Side-chain changes in a minibinder against a CDI immunity protein

The target is a CDI immunity protein domain-containing protein from Bacillota.

Target sequence: MNKYKEFIKTMKREHLNNAAVIDVLNIYVNGHNFVKRLEDFNNKKGERREYNGVIYSDEYEKDDESYFGQNKVLFYSGDSDDDCDIVSYSELYQYLRAACKFYIEKNFEKKEIIEELLMKLKNTYAY

Starting minibinder sequence: MDVELSADDLATIARLQRLYPERMAEIVRRGKSEADVRRDLDDTQEQLGDDVQAVLLKAARAQQ

Modelled complex:
Amino acid sequence: MNKYKEFIKTMKREHLNNAAVIDVLNIYVNGHNFVKRLEDFNNKKGERREYNGVIYSDEYEKDDESYFGQNKVLFYSGDSDDDCDIVSYSELYQYLRAACKFYIEKNFEKKEIIEELLMKLKNTYAY
Amino acid sequence: MDVELSADDLATIARLQRLYPERMAEIVRRGKSEADVRRDLDDTQEQLGDDVQAVLLKAARAQQ
Repeated sequence: MNKYKEFIKTMKREHLNNAAVIDVLNIYVNGHNFVKRLEDFNNKKGERREYNGVIYSDEYEKDDESYFGQNKVLFYSGDSDDDCDIVSYSELYQYLRAACKFYIEKNFEKKEIIEELLMKLKNTYAY
Repeated sequence: MDVELSADDLATIARLQRLYPERMAEIVRRGKSEADVRRDLDDTQEQLGDDVQAVLLKAARAQQ
């Protein structure tokens, strides 16, 4: 089965339905540097690329027109306004936990390092 | 690949494939050291790959 389709099935099974979040994470878990991606998430470090990205609302002041809510993260995958999802920290953590589980199943040798990062992510996003 | 790409999808991929080589040329032109240039080129190539993959994933979703 195509590894990208496997991830989509995992997200559906977990009842996780934000398409832009799924598409970005699908790229990350099937890429060669998922550990770095988790470290970036733990530091609340976003990344803007030409067609996909992760943007944290806290880079904006609360009175900035670009601000989209306290403790919110925007994922985009596409070049239109409809190609994005805004999620809470709690929702983001649920996505990251599911993505880590998927990654460990494919990369069992990384289990310990991923589980350690996931514990840090829980502390970062549990509020 | 088992995804059908629309004319718009192909145009987006063509735009990305033109944009990133322009960025790579600028990196080489303004480079300060071989190590910095190599790192920045590798990062840029990865970004292109990620963007193209995002187009493919979006197209696949639209065909469900």

Every structure and binding outcome here is computed rather than measured.

1. Think of Q63N as a neutral change for predicted binding. Neither glutamine nor the shorter asparagine holds a steady contact with the target from this position at the end of the binder's helix 2. Some contacts shift elsewhere, to no net effect. The starting design remains the parent sequence, the best so far and the one to which the next change is made.

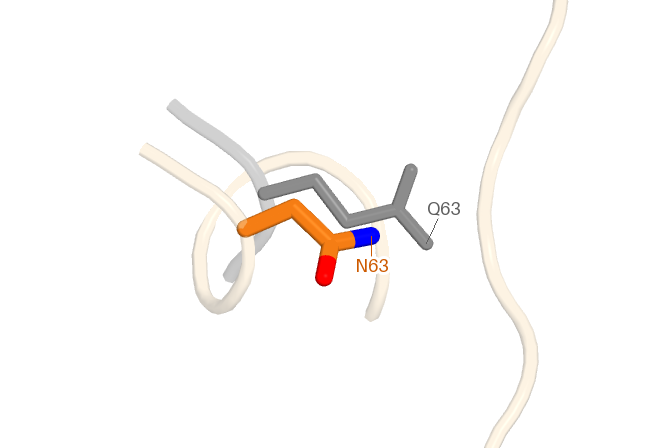
Q63N, with no target residue near enough to draw; in the close-ups, old side chains are gray, new ones orange and target residues blue. Dashes in these pictures mark polar contacts in a single prediction; some don't hold up in repeat predictions, and the text doesn't count them.

2. My guess from the modelling is that Q47A and Q53M together strengthen binding. Both helix 2 positions keep their partners: 47 rests against target R49, and 53 against target Y4 and I27. Binder D51 also gains a hydrogen bond to the backbone of target N52. Methionine plausibly suits the aromatic and aliphatic patch better than polar glutamine, although neither change is tested alone. Both enter the parent sequence.

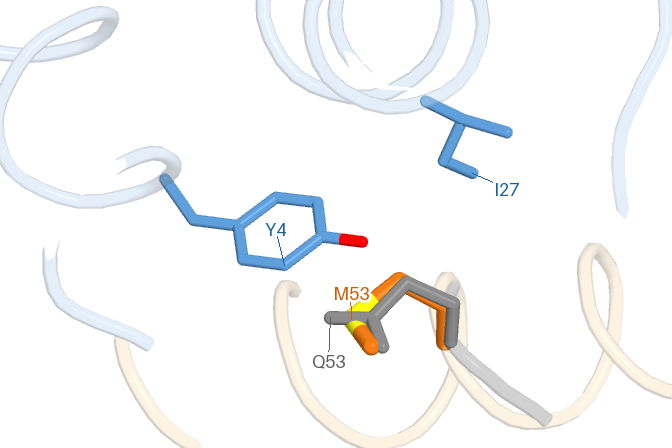
Q53M beside target Y4 and I27.

3. Honestly, the L19Y mutant looks like a wash in the predictions. Tyrosine lies against target E50 from helix 1, as leucine does. Binder Y20 gains a hydrogen bond to that glutamate's backbone and binder D50 settles against target R49, but binder R23 loses its packing and salt bridge with target E50. The gains and losses may cancel, and L19 stays.

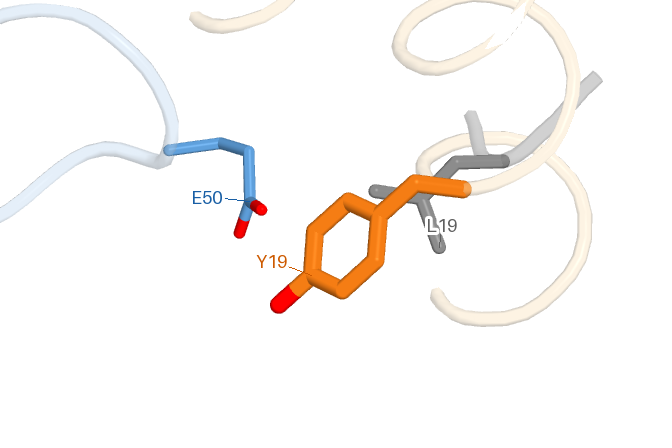
L19Y next to target E50.

4. For binding to the target, A47R is predicted to be harmful. Alanine simply rests on target R49. Arginine keeps that contact and adds a salt bridge to target E47, but it also brings a positive charge close to R49. Repulsion may outweigh the new attraction, so a salt bridge has to be judged along with its neighbors. A47 stays.

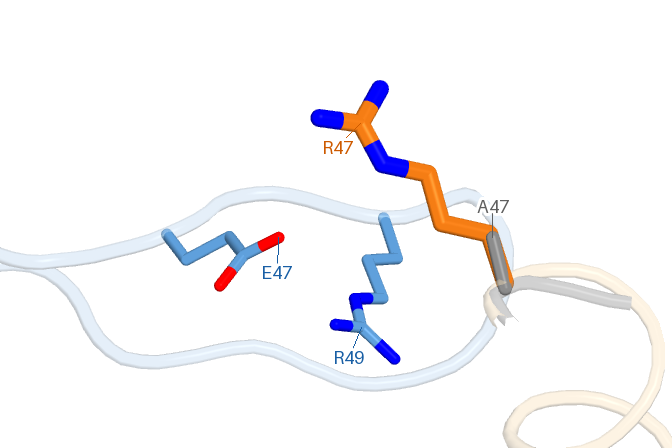
A47R with target E47 and R49.

5. Think of L19A with R23M as a downgrade to predicted binding. Both helix 1 residues meet target E50 in the parent sequence. Alanine hardly reaches it, while methionine keeps contact but has no charge for a salt bridge. Either loss could be responsible, and a new contact between binder L16 and target Y51 does not make up the difference. Neither change is kept.

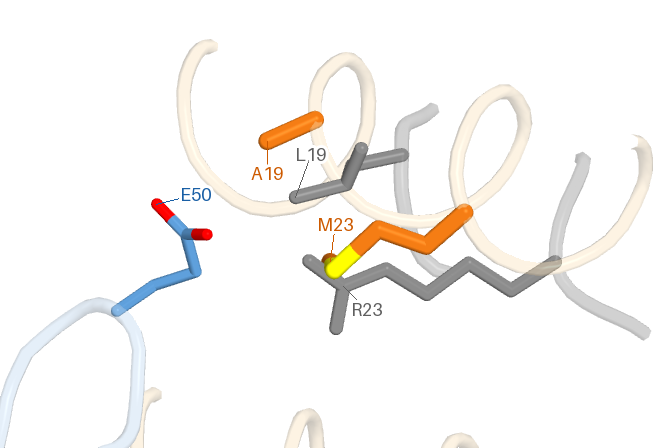
L19A and R23M around target E50.

6. My guess, going by the computation, is that L19I strengthens binding. Isoleucine leans on target E50, as leucine does. The gains of design 3 return, with binder Y20 bonding to the target E50 backbone and binder D50 lying against target R49. This time binder R23 keeps its salt bridge, which may be why isoleucine helps where tyrosine does not. I19 joins the parent sequence.

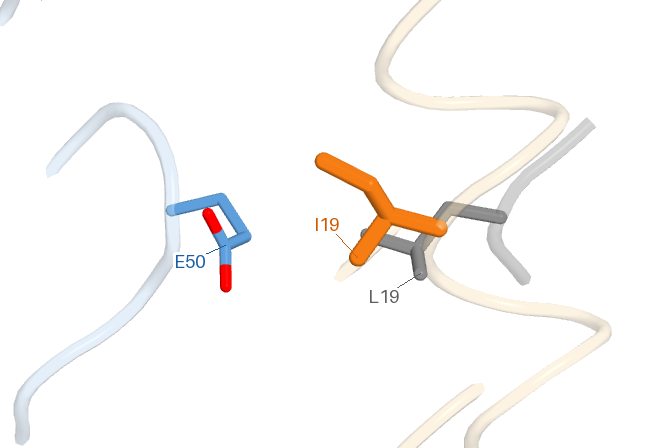
L19I beside target E50.

7. Honestly, the M1L mutant looks like an improvement in predicted binding. The binder's first residue sits in a loop and touches the target's own M1 both before and after the change, so the contacts do not explain the gain. L1 is carried forward.

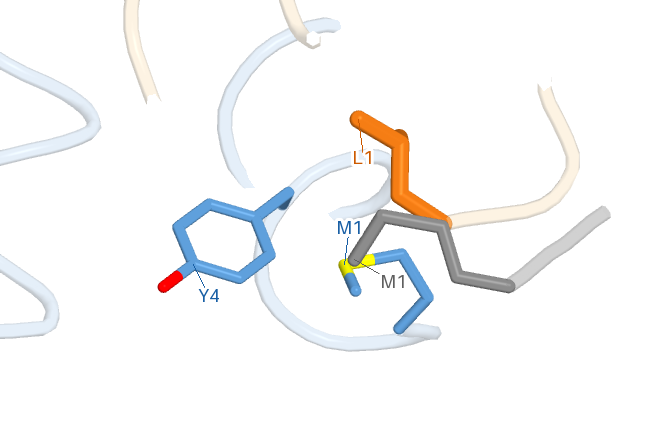
Binder M1L with target M1 and Y4.

8. For binding to the target, M53Y is predicted to be very harmful. Methionine fits against target Y4 and I27, whereas the tyrosine variant cannot be placed on the target with confidence, so its contacts are unknown. Glutamine and methionine are both flexible and unbranched, which suggests that a rigid ring is too bulky here. M53 stays.

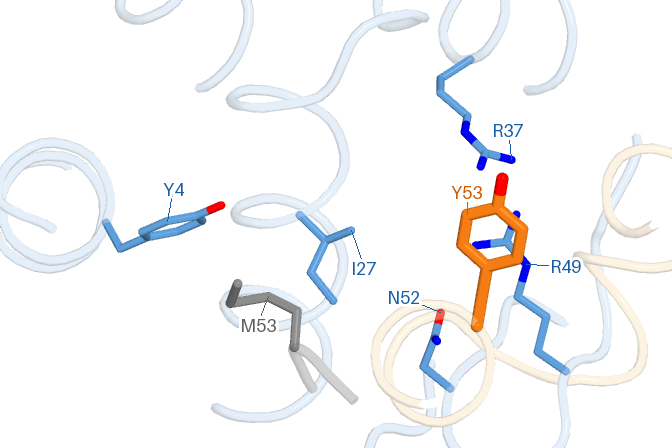
M53Y laid onto the parent's pose, with target Y4, I27, R37, R49 and N52.

9. Think of K58F as a large downgrade to modelled binding. Lysine reaches from helix 2 to lie against target D83 and form a salt bridge with it. With phenylalanine, no reliable binding arrangement emerges. A likely reason is that the change removes the charge pair and leaves a bulky nonpolar ring beside an acidic group. K58 stays.

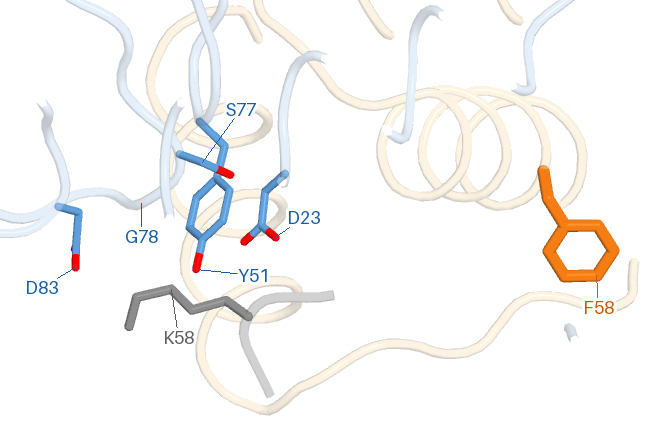
K58F overlaid on the parent's pose, near target D23, Y51, S77 and D83.

10. My guess from the predictions is that Y20H with A47Y greatly weakens binding. In the parent sequence, Y20 contacts target E50 and hydrogen-bonds to its backbone, while A47 sits against target R49. The variant's placement is uncertain. Histidine may be too short to keep the hydrogen bond, or tyrosine may crowd R49, and the paired change cannot tell these apart. Both are dropped.

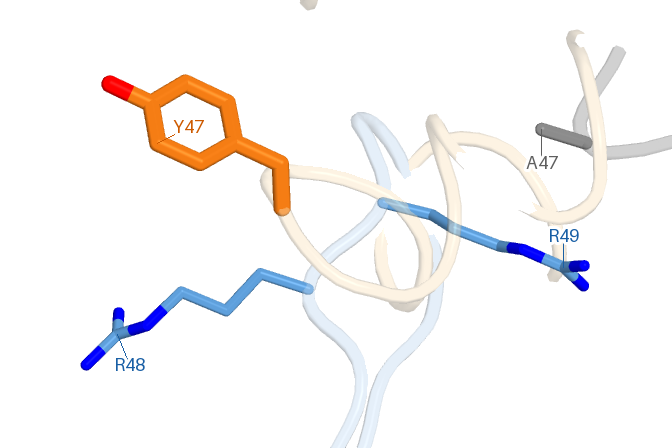
A47Y laid onto the parent's pose, beside target R48 and R49.

11. Honestly, the mutant carrying I19Y and D51I looks like a long step backward in predicted binding. Binder I19 normally touches target E50. Binder D51, on helix 2, hydrogen-bonds to the backbone of target E50, Y51 and N52, and to the N52 side chain. The variant yields no trustworthy complex, but an isoleucine side chain cannot make such bonds. Since design 3 tolerates tyrosine at 19, D51I is the likelier cause, though it is not isolated. The parent sequence stands.

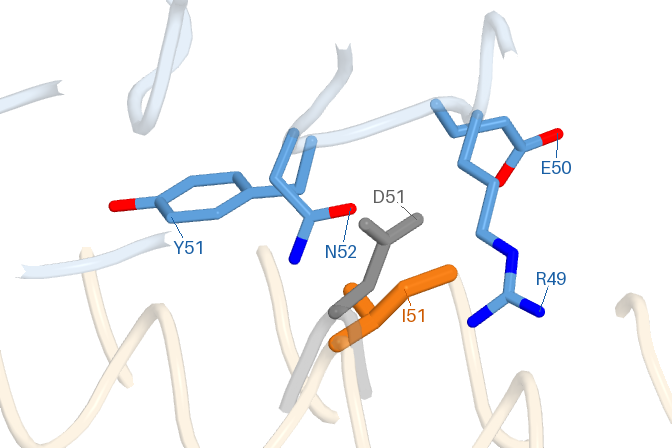
D51I with target R49, E50, Y51 and N52.

12. For binding to the target, G31S with E34W is computed to be harmful. Binder position 31 lies in a loop and 34 in helix 2, and neither has a lasting target contact before or after. The contacts offer no explanation, although an effect on the binder's own fold is possible. Neither change is kept.

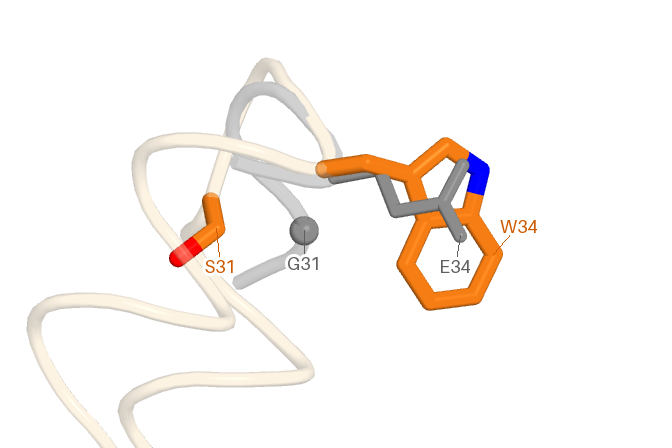
G31S and E34W, with no target residue close enough to show.

13. Think of Y20K with R23E as a severe downgrade to expected binding. The original residues both engage target E50, Y20 through packing and a backbone hydrogen bond, R23 through packing and a salt bridge. The new contacts cannot be read with confidence. Losing the ring and facing one glutamate with another could each contribute. Y20 and R23 stay.

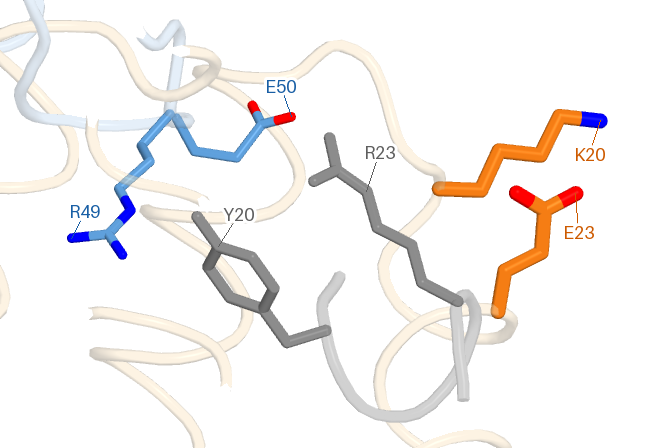
Y20K and R23E overlaid on the parent's pose, with target R49 and E50.

14. My guess, based on the models, is that P21G with A60L strengthens binding. On helix 2, leucine reaches target K5, where alanine has no steady contact. Position 21 on helix 1 holds no target contact either way, but removing proline may let that helix adjust, and binder L16 now meets target Y51. The added packing could explain the gain, though the credit belongs to the pair. Both enter the parent sequence.

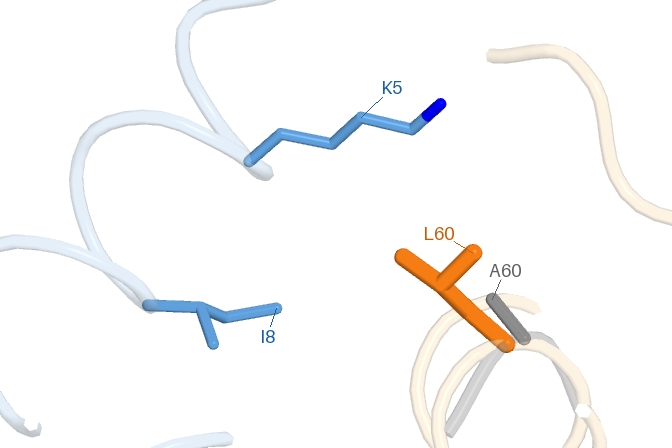
A60L near target K5 and I8.

15. Honestly, the D51Q mutant looks like a wash for computed binding. Like aspartate, glutamine hydrogen-bonds to the backbone of target E50, Y51 and N52, and to the N52 side chain. Elsewhere, binder Y20 loses its hydrogen bond and several packing contacts come or go. Read alongside design 11, this suggests that hydrogen bonding matters more at binder position 51 than negative charge does. D51 stays.

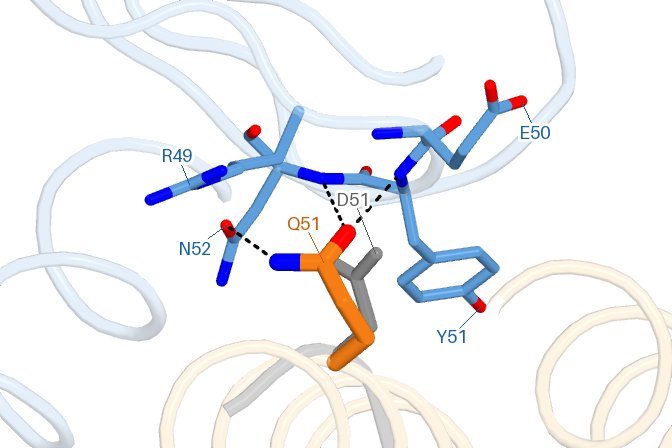
D51Q beside target R49, E50, Y51 and N52.

16. For binding to the target, L1T with R23N is predicted to be harmful. Binder L1 by now only grazes target N2 and Y4, and threonine only grazes target M1. The clearer loss is at 23, where short, neutral asparagine gives up arginine's packing and salt bridge with target E50. That is the more plausible cause, but design 7 shows that position 1 can matter too. Both changes are dropped.

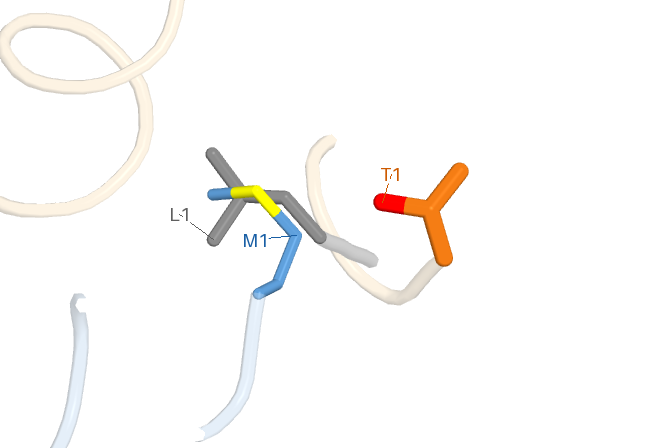
L1T near target M1, with the old binder laid onto the new pose.

17. Think of E46D as neutral for predicted binding. Glutamate on helix 2 lies against target H32, while the shorter aspartate just brushes target H32 and R49. Close contact with H32 therefore seems to contribute little. The parent sequence keeps E46.

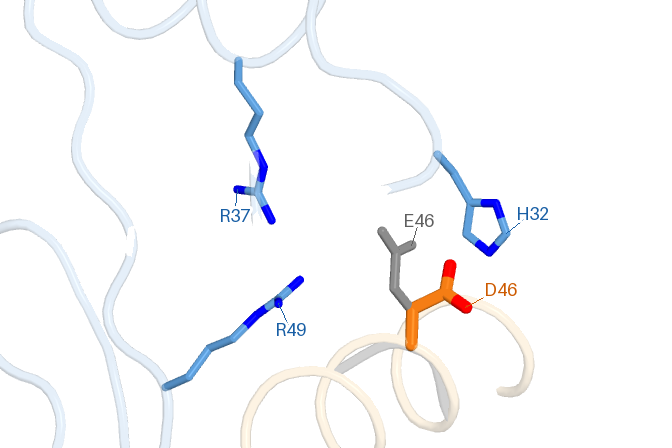
E46D with target H32, R37 and R49.

The best design overall is design 14, which carries M1L, L19I, P21G, Q47A, Q53M and A60L. It is predicted to bind far better than the starting sequence, and its interface is modelled with confidence.

Final sequence: LDVELSADDLATIARLQRIYGERMAEIVRRGKSEADVRRDLDDTQEALGDDVMAVLLKALRAQQ

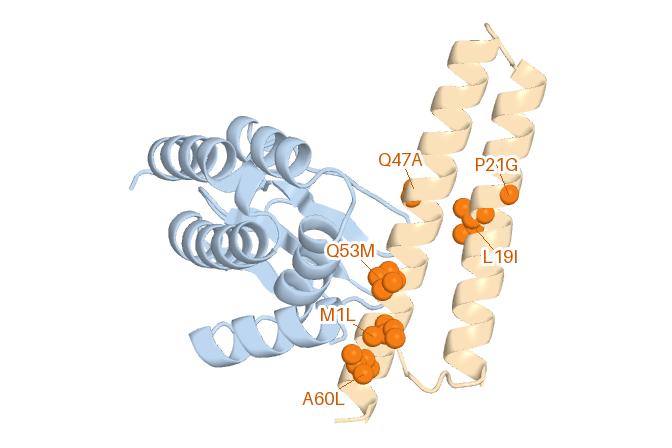
The whole final complex, with the target pale blue, the binder pale orange and the side chains that differ from the start as orange spheres.

The predictions favor a binder that surrounds target R49 through N52. On helix 1, that means isoleucine at 19, tyrosine at 20 and arginine at 23, all facing target E50. Binder position 51 appears to need a hydrogen-bonding side chain, with aspartate and glutamate about equal, while binder T12, L16, A54 and V55 cover target Y51. Flexible M53 and nonpolar L57 on the binder suit target Y4 and I27, and a small alanine at 47 suits target R49. Leucine is favored at binder position 1, and also at 60 when paired with G21.

The modelled charges are complementary as well. Binder K58 pairs with target D83, and binder R15, D50 and R61, none of them varied here, pair respectively with target D79, with R37 and R49, and with D23. The predictions argue against tyrosine at binder position 53, phenylalanine at 58 and arginine at 47. Less directly, through paired changes, they argue against a nonpolar residue at 51 and against giving up the tyrosine at 20 or the positive charge at 23.